The starting design was a 66-residue minibinder modelled against a bacterial BFN domain-containing protein.

Target sequence: MNTLGIRAKPCSVIIAVYDTDRAAIINVEDIKIPKALPTPEALKYVRNSILDILREFEIEKAGLRVVESNSQTLKIRRIEIEGVIQEAFASSMLLAYFCGQISTIAVKLKMKRADFKLYVEGDKIYDSVENWNDHSKEDKEAILTALGAVHA

Starting design: MSKEERKAEVIRRILKKLREAGAPVDEAIFDPENFTDEKLRELALILVNYPGRELRKLLQELDELM

Here is the predicted structure of the unmutated complex.
Amino acid sequence: MNTLGIRAKPCSVIIAVYDTDRAAIINVEDIKIPKALPTPEALKYVRNSILDILREFEIEKAGLRVVESNSQTLKIRRIEIEGVIQEAFASSMLLAYFCGQISTIAVKLKMKRADFKLYVEGDKIYDSVENWNDHSKEDKEAILTALGAVHA
Amino acid sequence: MSKEERKAEVIRRILKKLREAGAPVDEAIFDPENFTDEKLRELALILVNYPGRELRKLLQELDELM
Repeated sequence: MNTLGIRAKPCSVIIAVYDTDRAAIINVEDIKIPKALPTPEALKYVRNSILDILREFEIEKAGLRVVESNSQTLKIRRIEIEGVIQEAFASSMLLAYFCGQISTIAVKLKMKRADFKLYVEGDKIYDSVENWNDHSKEDKEAILTALGAVHA
Repeated sequence: MSKEERKAEVIRRILKKLREAGAPVDEAIFDPENFTDEKLRELALILVNYPGRELRKLLQELDELM
């Protein structure tokens, strides 16, 4: 059984694939959006890439880590990308999905919101994931979102 | 292999994969030996409709080699 966690960036999309049978993260990828694409085609590229990943890994449940409501560094492009990913979920054969801020993901993982932040900052090691601190903060968010998607 | 040789090889692999998928591309349109930023844009626009993992990786490598 495979789950997917997604964390959008202004110029790329990070995805993490979790295999529940192996209890392992089997793929972490930063999908770079080609700089040459105008906005409509860049969004279509993201949509089509997510749908391809859903098929390739036979994803059953997925999660999208969305921007915090109180973000002071809001990037319009990240919100546009989050929107097209949500449409991709709705157009897919996923059994379940969620879109959530930190508190939603933390609840799904049965952890405190503060601990989520400590894991992402690397101050706390998520022991079930190999080489935790080799991952970027955004990678870590995608990974935790993929783990949380088990309870989508 | 030189950067220019690797770039040409990546372009040829993209074109081969796209032709196998039915896209109407060839080296007369996308010359691996004289590949411009405008041709990169044109190629990326085609790849939007061919979202395979290998093609995504090749396009990322090409973009880095430009």

The binder's second helix lay against target A36 and L37, in a loop, and the helix running on from target E41. Its third helix brought basic side chains to target E29, D52 and E56 and reached target K32 and P34. All structures and effects on binding here were computational predictions, and none was measured.

## Step 1: L45I + V48P

Binder L45 had touched target L37 and E41. Binder V48 had nestled among target L37, K44 and Y45, with a backbone hydrogen bond to target N48. According to the prediction, the variant bound far worse than the start. Both new residues lost target L37, and the backbone bond disappeared. Proline fits poorly in helices and may have distorted this one.

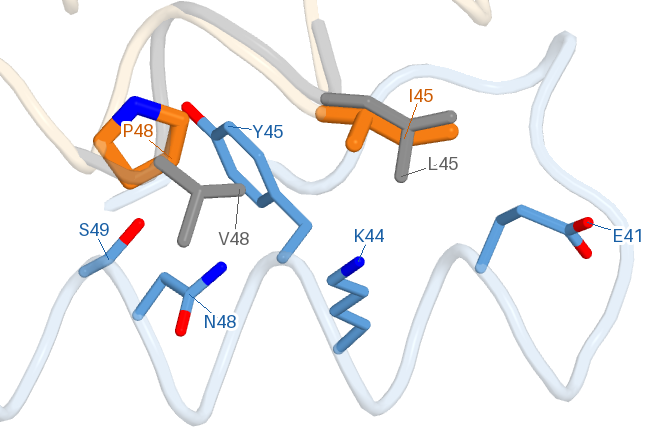
L45I + V48P near target E41, K44, Y45 and N48, with the old binder laid onto the new pose, old side chains gray, new ones orange and target residues blue. The close-ups each come from a single predicted structure, whose polar contacts are dashed; the description keeps to bonds found in a majority of the models.

## Step 2: V48T + L59E

Binder V48 was changed along with L59, which had rested on target P34. Versus the start, the pair was predicted to bind about equally well and was not kept. Threonine, shaped much like valine, preserved its contacts and added a hydrogen bond to target K44, while binder E59 still reached target P34. Keeping the shape probably explained the tolerance.

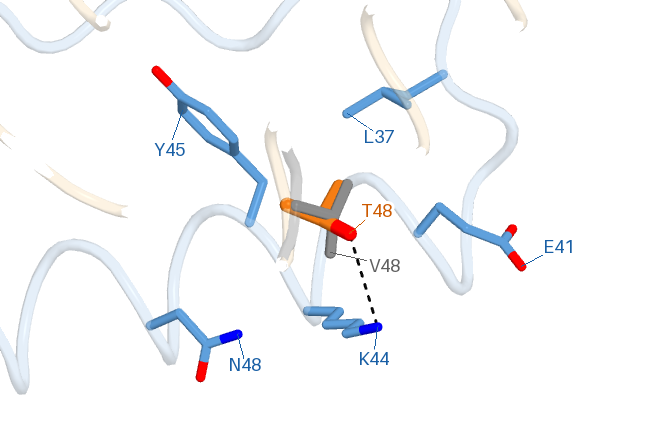
V48T beside target L37, K44, Y45 and N48.

## Step 3: A44E + V48I + Q60R

Binder A44 and V48 had shared target L37, and binder Q60 had leaned on target K32. The computed verdict was a large loss of affinity. Binder E44 extended to target P34 and I48 to target E41, while R60 hydrogen-bonded to the backbone of target D30 but approached the like charge of target K32. That repulsion, or an acid against a nonpolar loop, may have outweighed the added contacts.

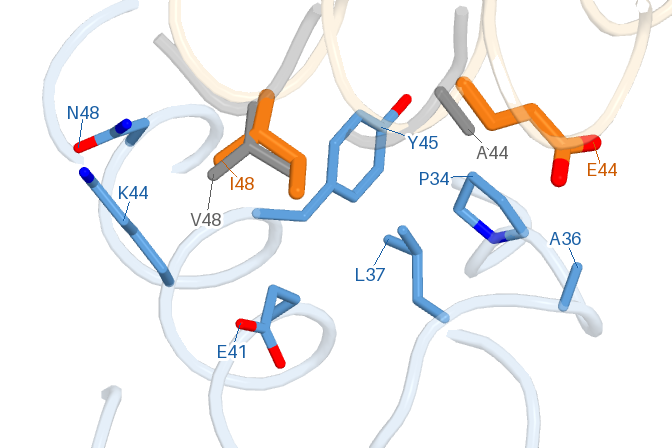
A44E + V48I near target P34, L37, K44 and Y45.

## Step 4: V48G + R53F + R56K

Besides binder V48, two arginines changed. Binder R53 had bonded to target N27 and E56, and binder R56 had formed salt bridges with target E29 and D52. Bearing these mutations, the binder was expected to bind less strongly. The pose shifted, and binder G48 retained only its backbone bond. Binder F53 lay on target E29, I31 and I53, while K56 bridged to target D52 alone. The new aromatic contacts apparently failed to offset the lost packing and charge pairs.

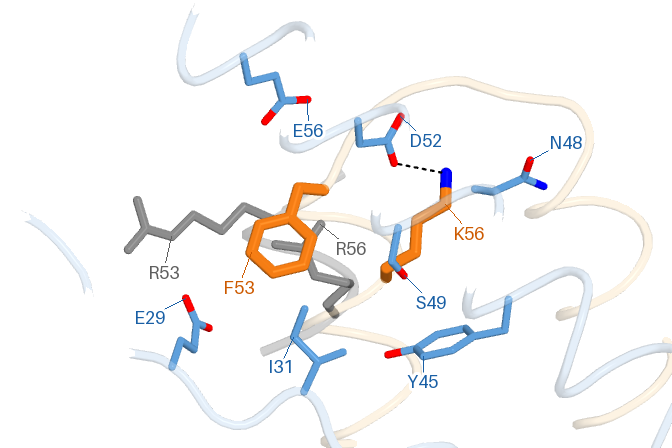
R53F + R56K among target E29, I31, D52 and E56.

## Step 5: V48Q + K57D

Binder V48 had covered target L37 and Y45, and binder K57 had paired with target E29. In the model, these mutations strongly disfavored complex formation. Binder Q48 found the backbone of target E41 but left target L37, and D57 set one acid beside another. Either the lost nonpolar contact or the repulsion could have been responsible.

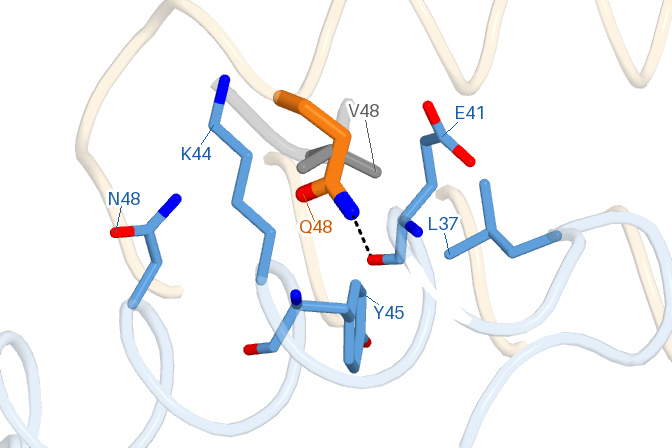
V48Q near target L37, E41, K44 and Y45.

## Step 6: L45K + R56D

Binder L45 had met target L37 and E41, and binder R56 had bridged target E29 and D52. The prediction had this variant binding worse than the start. Binder K45 moved onto target P38 and E41, while D56 gave up the salt bridges and faced the like charge of target D52. Charge reversal was the likelier cause, though it was not tested alone.

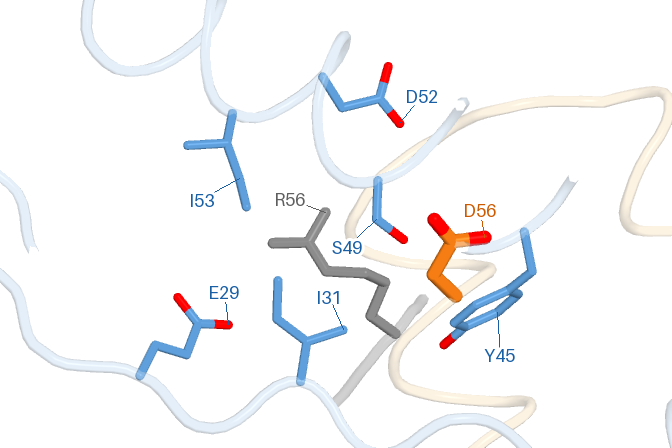
R56D near target E29, Y45 and D52.

## Step 7: P51L + G52I

In the loop between the binder's second and third helices, P51 had touched target N48 and D52, and G52 had only grazed target D52. Against the start, predicted binding was far worse. The model could not place the binder reliably, so no contacts could be read. Proline and glycine often shape turns, and replacing both may have upset this one.

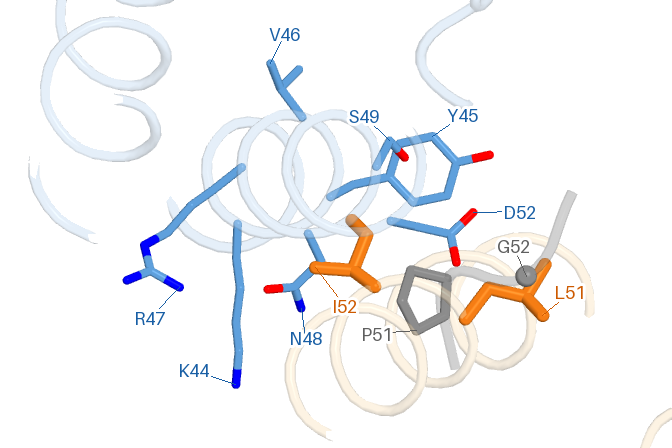
P51L + G52I laid onto the earlier design's pose, near target N48, S49 and D52.

## Step 8: N49Q + R53L

Binder N49 had hydrogen-bonded to target K44, and binder R53 had engaged target N27 and E56. The pair was computed to reduce affinity. Binder Q49 kept its bond, while L53 lay against target D52, I53 and E56 without a salt bridge. Leucine may have suited these acidic surroundings less, and binder L45 also slipped off target L37.

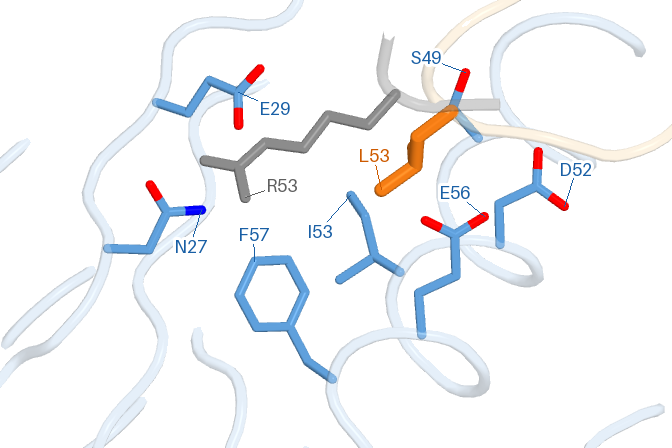
R53L near target N27, D52, I53 and E56.

## Step 9: A44V + K57L + Q60M

Binder A44, K57 and Q60 had contacted target L37, E29 and K32, respectively. With these replacements, the modelled binder held the target far less strongly. Binder V44 added target P34, M60 stayed on target K32, and L57 hardly reached target E29. The missing salt bridge or extra bulk at binder position 44 may have been costly.

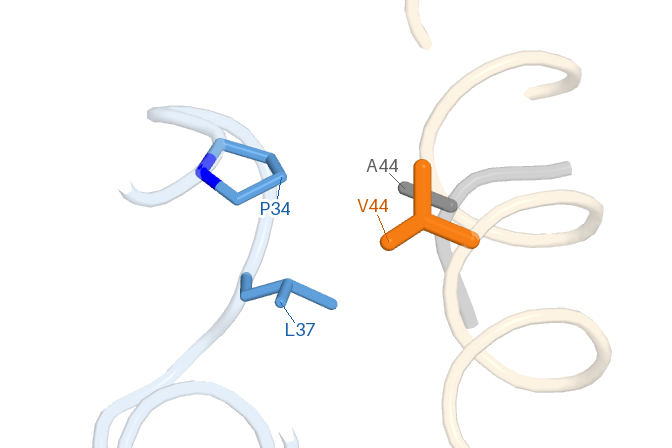
A44V beside target P34 and L37.

## Step 10: A44F + N49R

Binder A44 had sat on target L37, and binder N49 had bonded to target K44. The mutations were predicted to strongly disfavor the complex. Binder F44 spread across target P34, A36 and L37, but R49 lost the hydrogen bond, and binder L45, V48 and P51 all shed contacts. The ring may have wedged the helix away, and arginine was probably a poor partner for lysine.

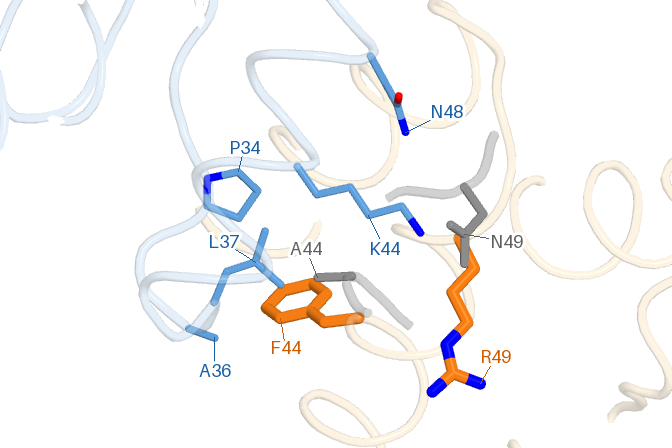
A44F + N49R near target P34, A36, L37 and K44.

## Step 11: V48A + Q60W

Binder V48 had reached target L37, K44 and Y45, and binder Q60 had touched target K32. By the prediction, the variant bound far worse than the start. Binder A48 fell short of target L37, and W60 gained no new partner for its bulk. These modest contact changes did not explain so large a drop.

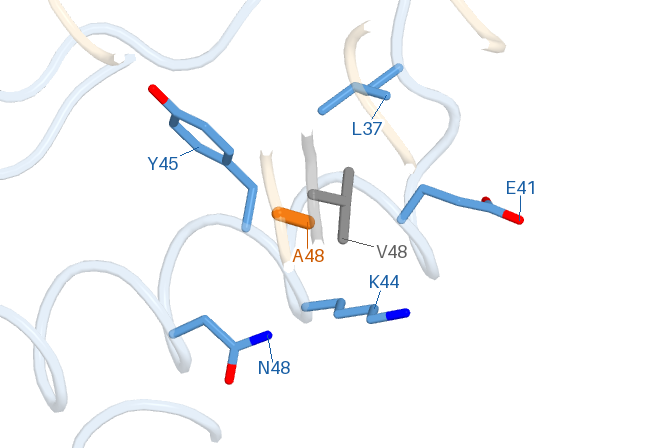
V48A near target L37, K44 and Y45.

## Step 12: A44I + P51E

Binder A44 had met target L37, and binder P51 had rested on target N48 and D52. Compared with the start, computed binding was much weaker. Binder I44 added target P34, while E51 formed a salt bridge with target R55 but sat near the like charge of target D52. Binder V48 lost target L37 and binder R56 lost target E29, suggesting that the new bridge came at the expense of the wider fit.

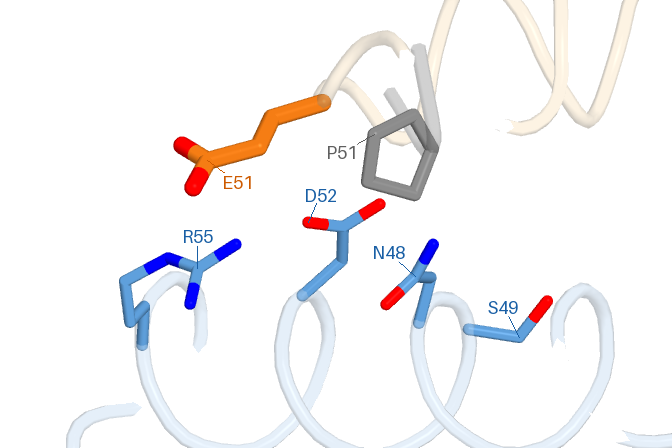
P51E near target N48, D52 and R55.

## Step 13: L45K + V48Y + L59Y

Binder L45 and V48 had both covered target L37, and binder L59 had touched target P34. The predicted effect was strongly affinity-reducing. Binder K45 barely met the target, Y59 stayed on target P34, and Y48 lost target Y45 and the backbone bond to target N48. Tyrosine was probably too large for valine's place.

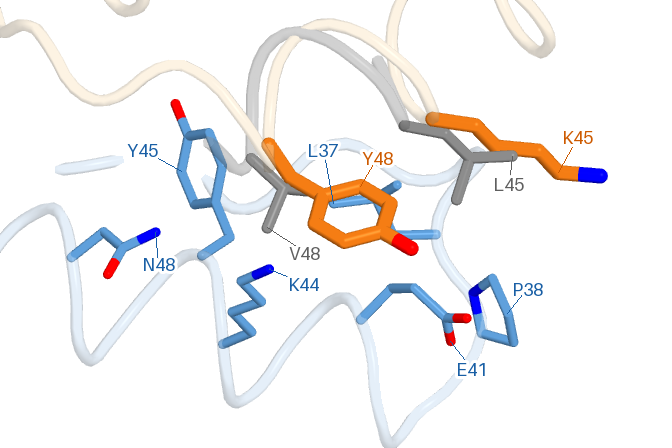
L45K + V48Y near target L37, E41, K44 and Y45.

## Step 14: R41W + L45Y + R56V

Binder R41 had touched target A36, binder L45 target L37 and E41, and binder R56 the target acids E29 and D52. Carrying these mutations, the binder was expected to bind far less strongly. No dependable pose emerged. Valine cannot form salt bridges, and the aromatics may have crowded the target loop, but the cause remained uncertain.

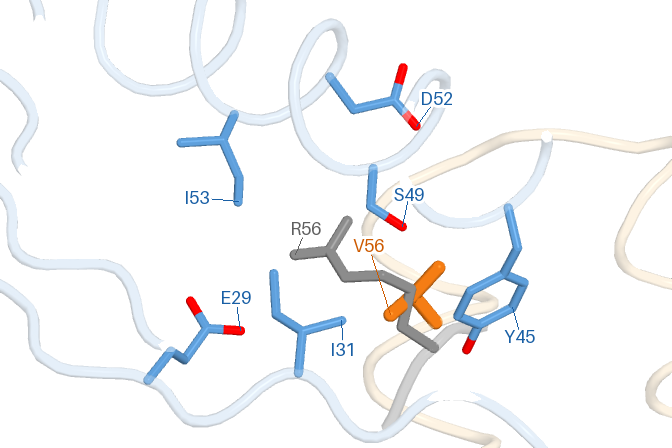
R56V near target E29, Y45 and D52.

## Step 15: L45R + L59M

Binder L45 had lain against target L37 and E41, and binder L59 against target P34. The pair was predicted to favor complex formation, and it was carried forward as the best design so far. Binder R45 formed a salt bridge with target E41, and M59 kept target P34. Binder L40 now reached target A36, and binder D63 hydrogen-bonded to the backbone of target K35. Both the charge pairing and the wider hold on the loop may have helped.

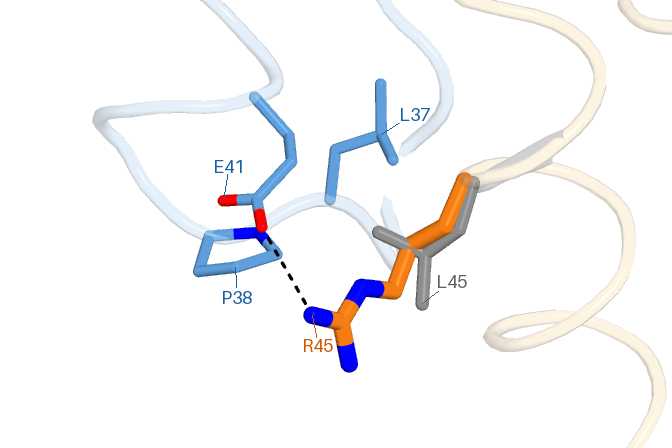
L45R near target L37, P38 and E41.

## Step 16: R41Q + R45K + Q60N

In the best design so far, binder R41 had touched target A36, binder R45 had paired with target E41, and binder Q60 had met target K32. According to the prediction, the variant bound better still, and all three mutations were kept. Binder Q41 added a hydrogen bond to the backbone of target A36, K45 lay along target P38 and E41 without the salt bridge, and N60 stayed on target K32. The new bond plausibly helped, and the bridge appeared dispensable.

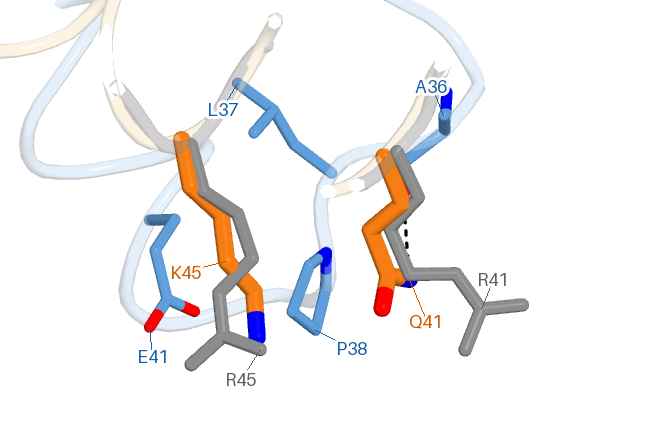
R41Q + R45K beside target A36, P38 and E41.

## Step 17: A44L + G52L + D63P

Binder A44 had touched target L37, binder G52 had sat in the turn, and binder D63 had held target K35. Versus the best design so far, predicted binding was far worse, and the mutations were dropped. The model found no convincing placement. Crowding at the target loop, a strained turn or proline in the third helix could each have contributed.

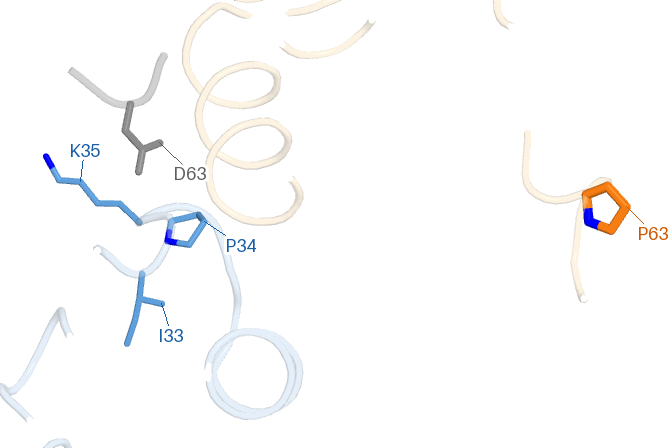
D63P laid onto the earlier design's pose, near target I33, P34 and K35.

## What the predictions favored

The best design came from step 16. It differed from the start by R41Q + L45K + L59M + Q60N and was predicted to bind far better, with a confidently modelled interface.

Final design: MSKEERKAEVIRRILKKLREAGAPVDEAIFDPENFTDEKLQELAKILVNYPGRELRKLMNELDELM

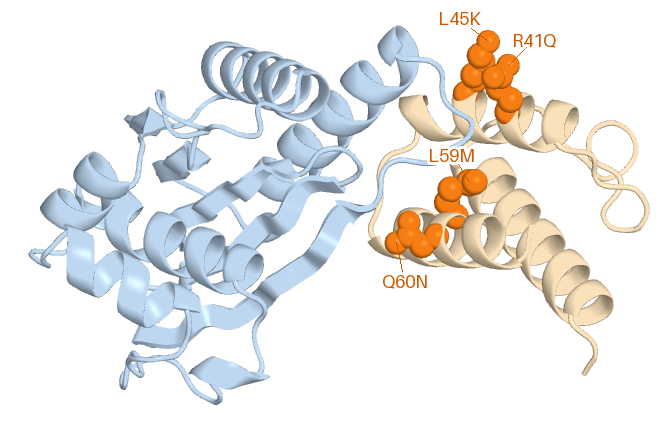
The whole final complex, with the target pale blue, the binder pale orange and side chains that differ from the start as orange spheres.

The predictions favored a compact core against target L37, K44 and Y45. Binder position 44 did best as alanine, since every variant enlarging it fared far worse. Binder position 48 suited valine or the similarly shaped threonine. Around that core, the favored design kept binder N49 bonded to target K44, the P51 and G52 turn intact, and R56 bridging target E29 and D52.

The predicted gains came along the target stretch from K32 to E41. There the binder did well with glutamine at 41 to bond to the target backbone, a long basic side chain at 45, methionine at 59, a small amide at 60 and D63 against target K35. Because mutations always came in groups, none earned the credit alone, and binder K45 also appeared in losing variants.

The predictions argued against bulky residues in the core, prolines in the binding helices, acids facing target E29 or D52, and removing the basic side chains at binder positions 53, 56 and 57. Extra contacts offered little when they came with like charges or disturbed the existing fit.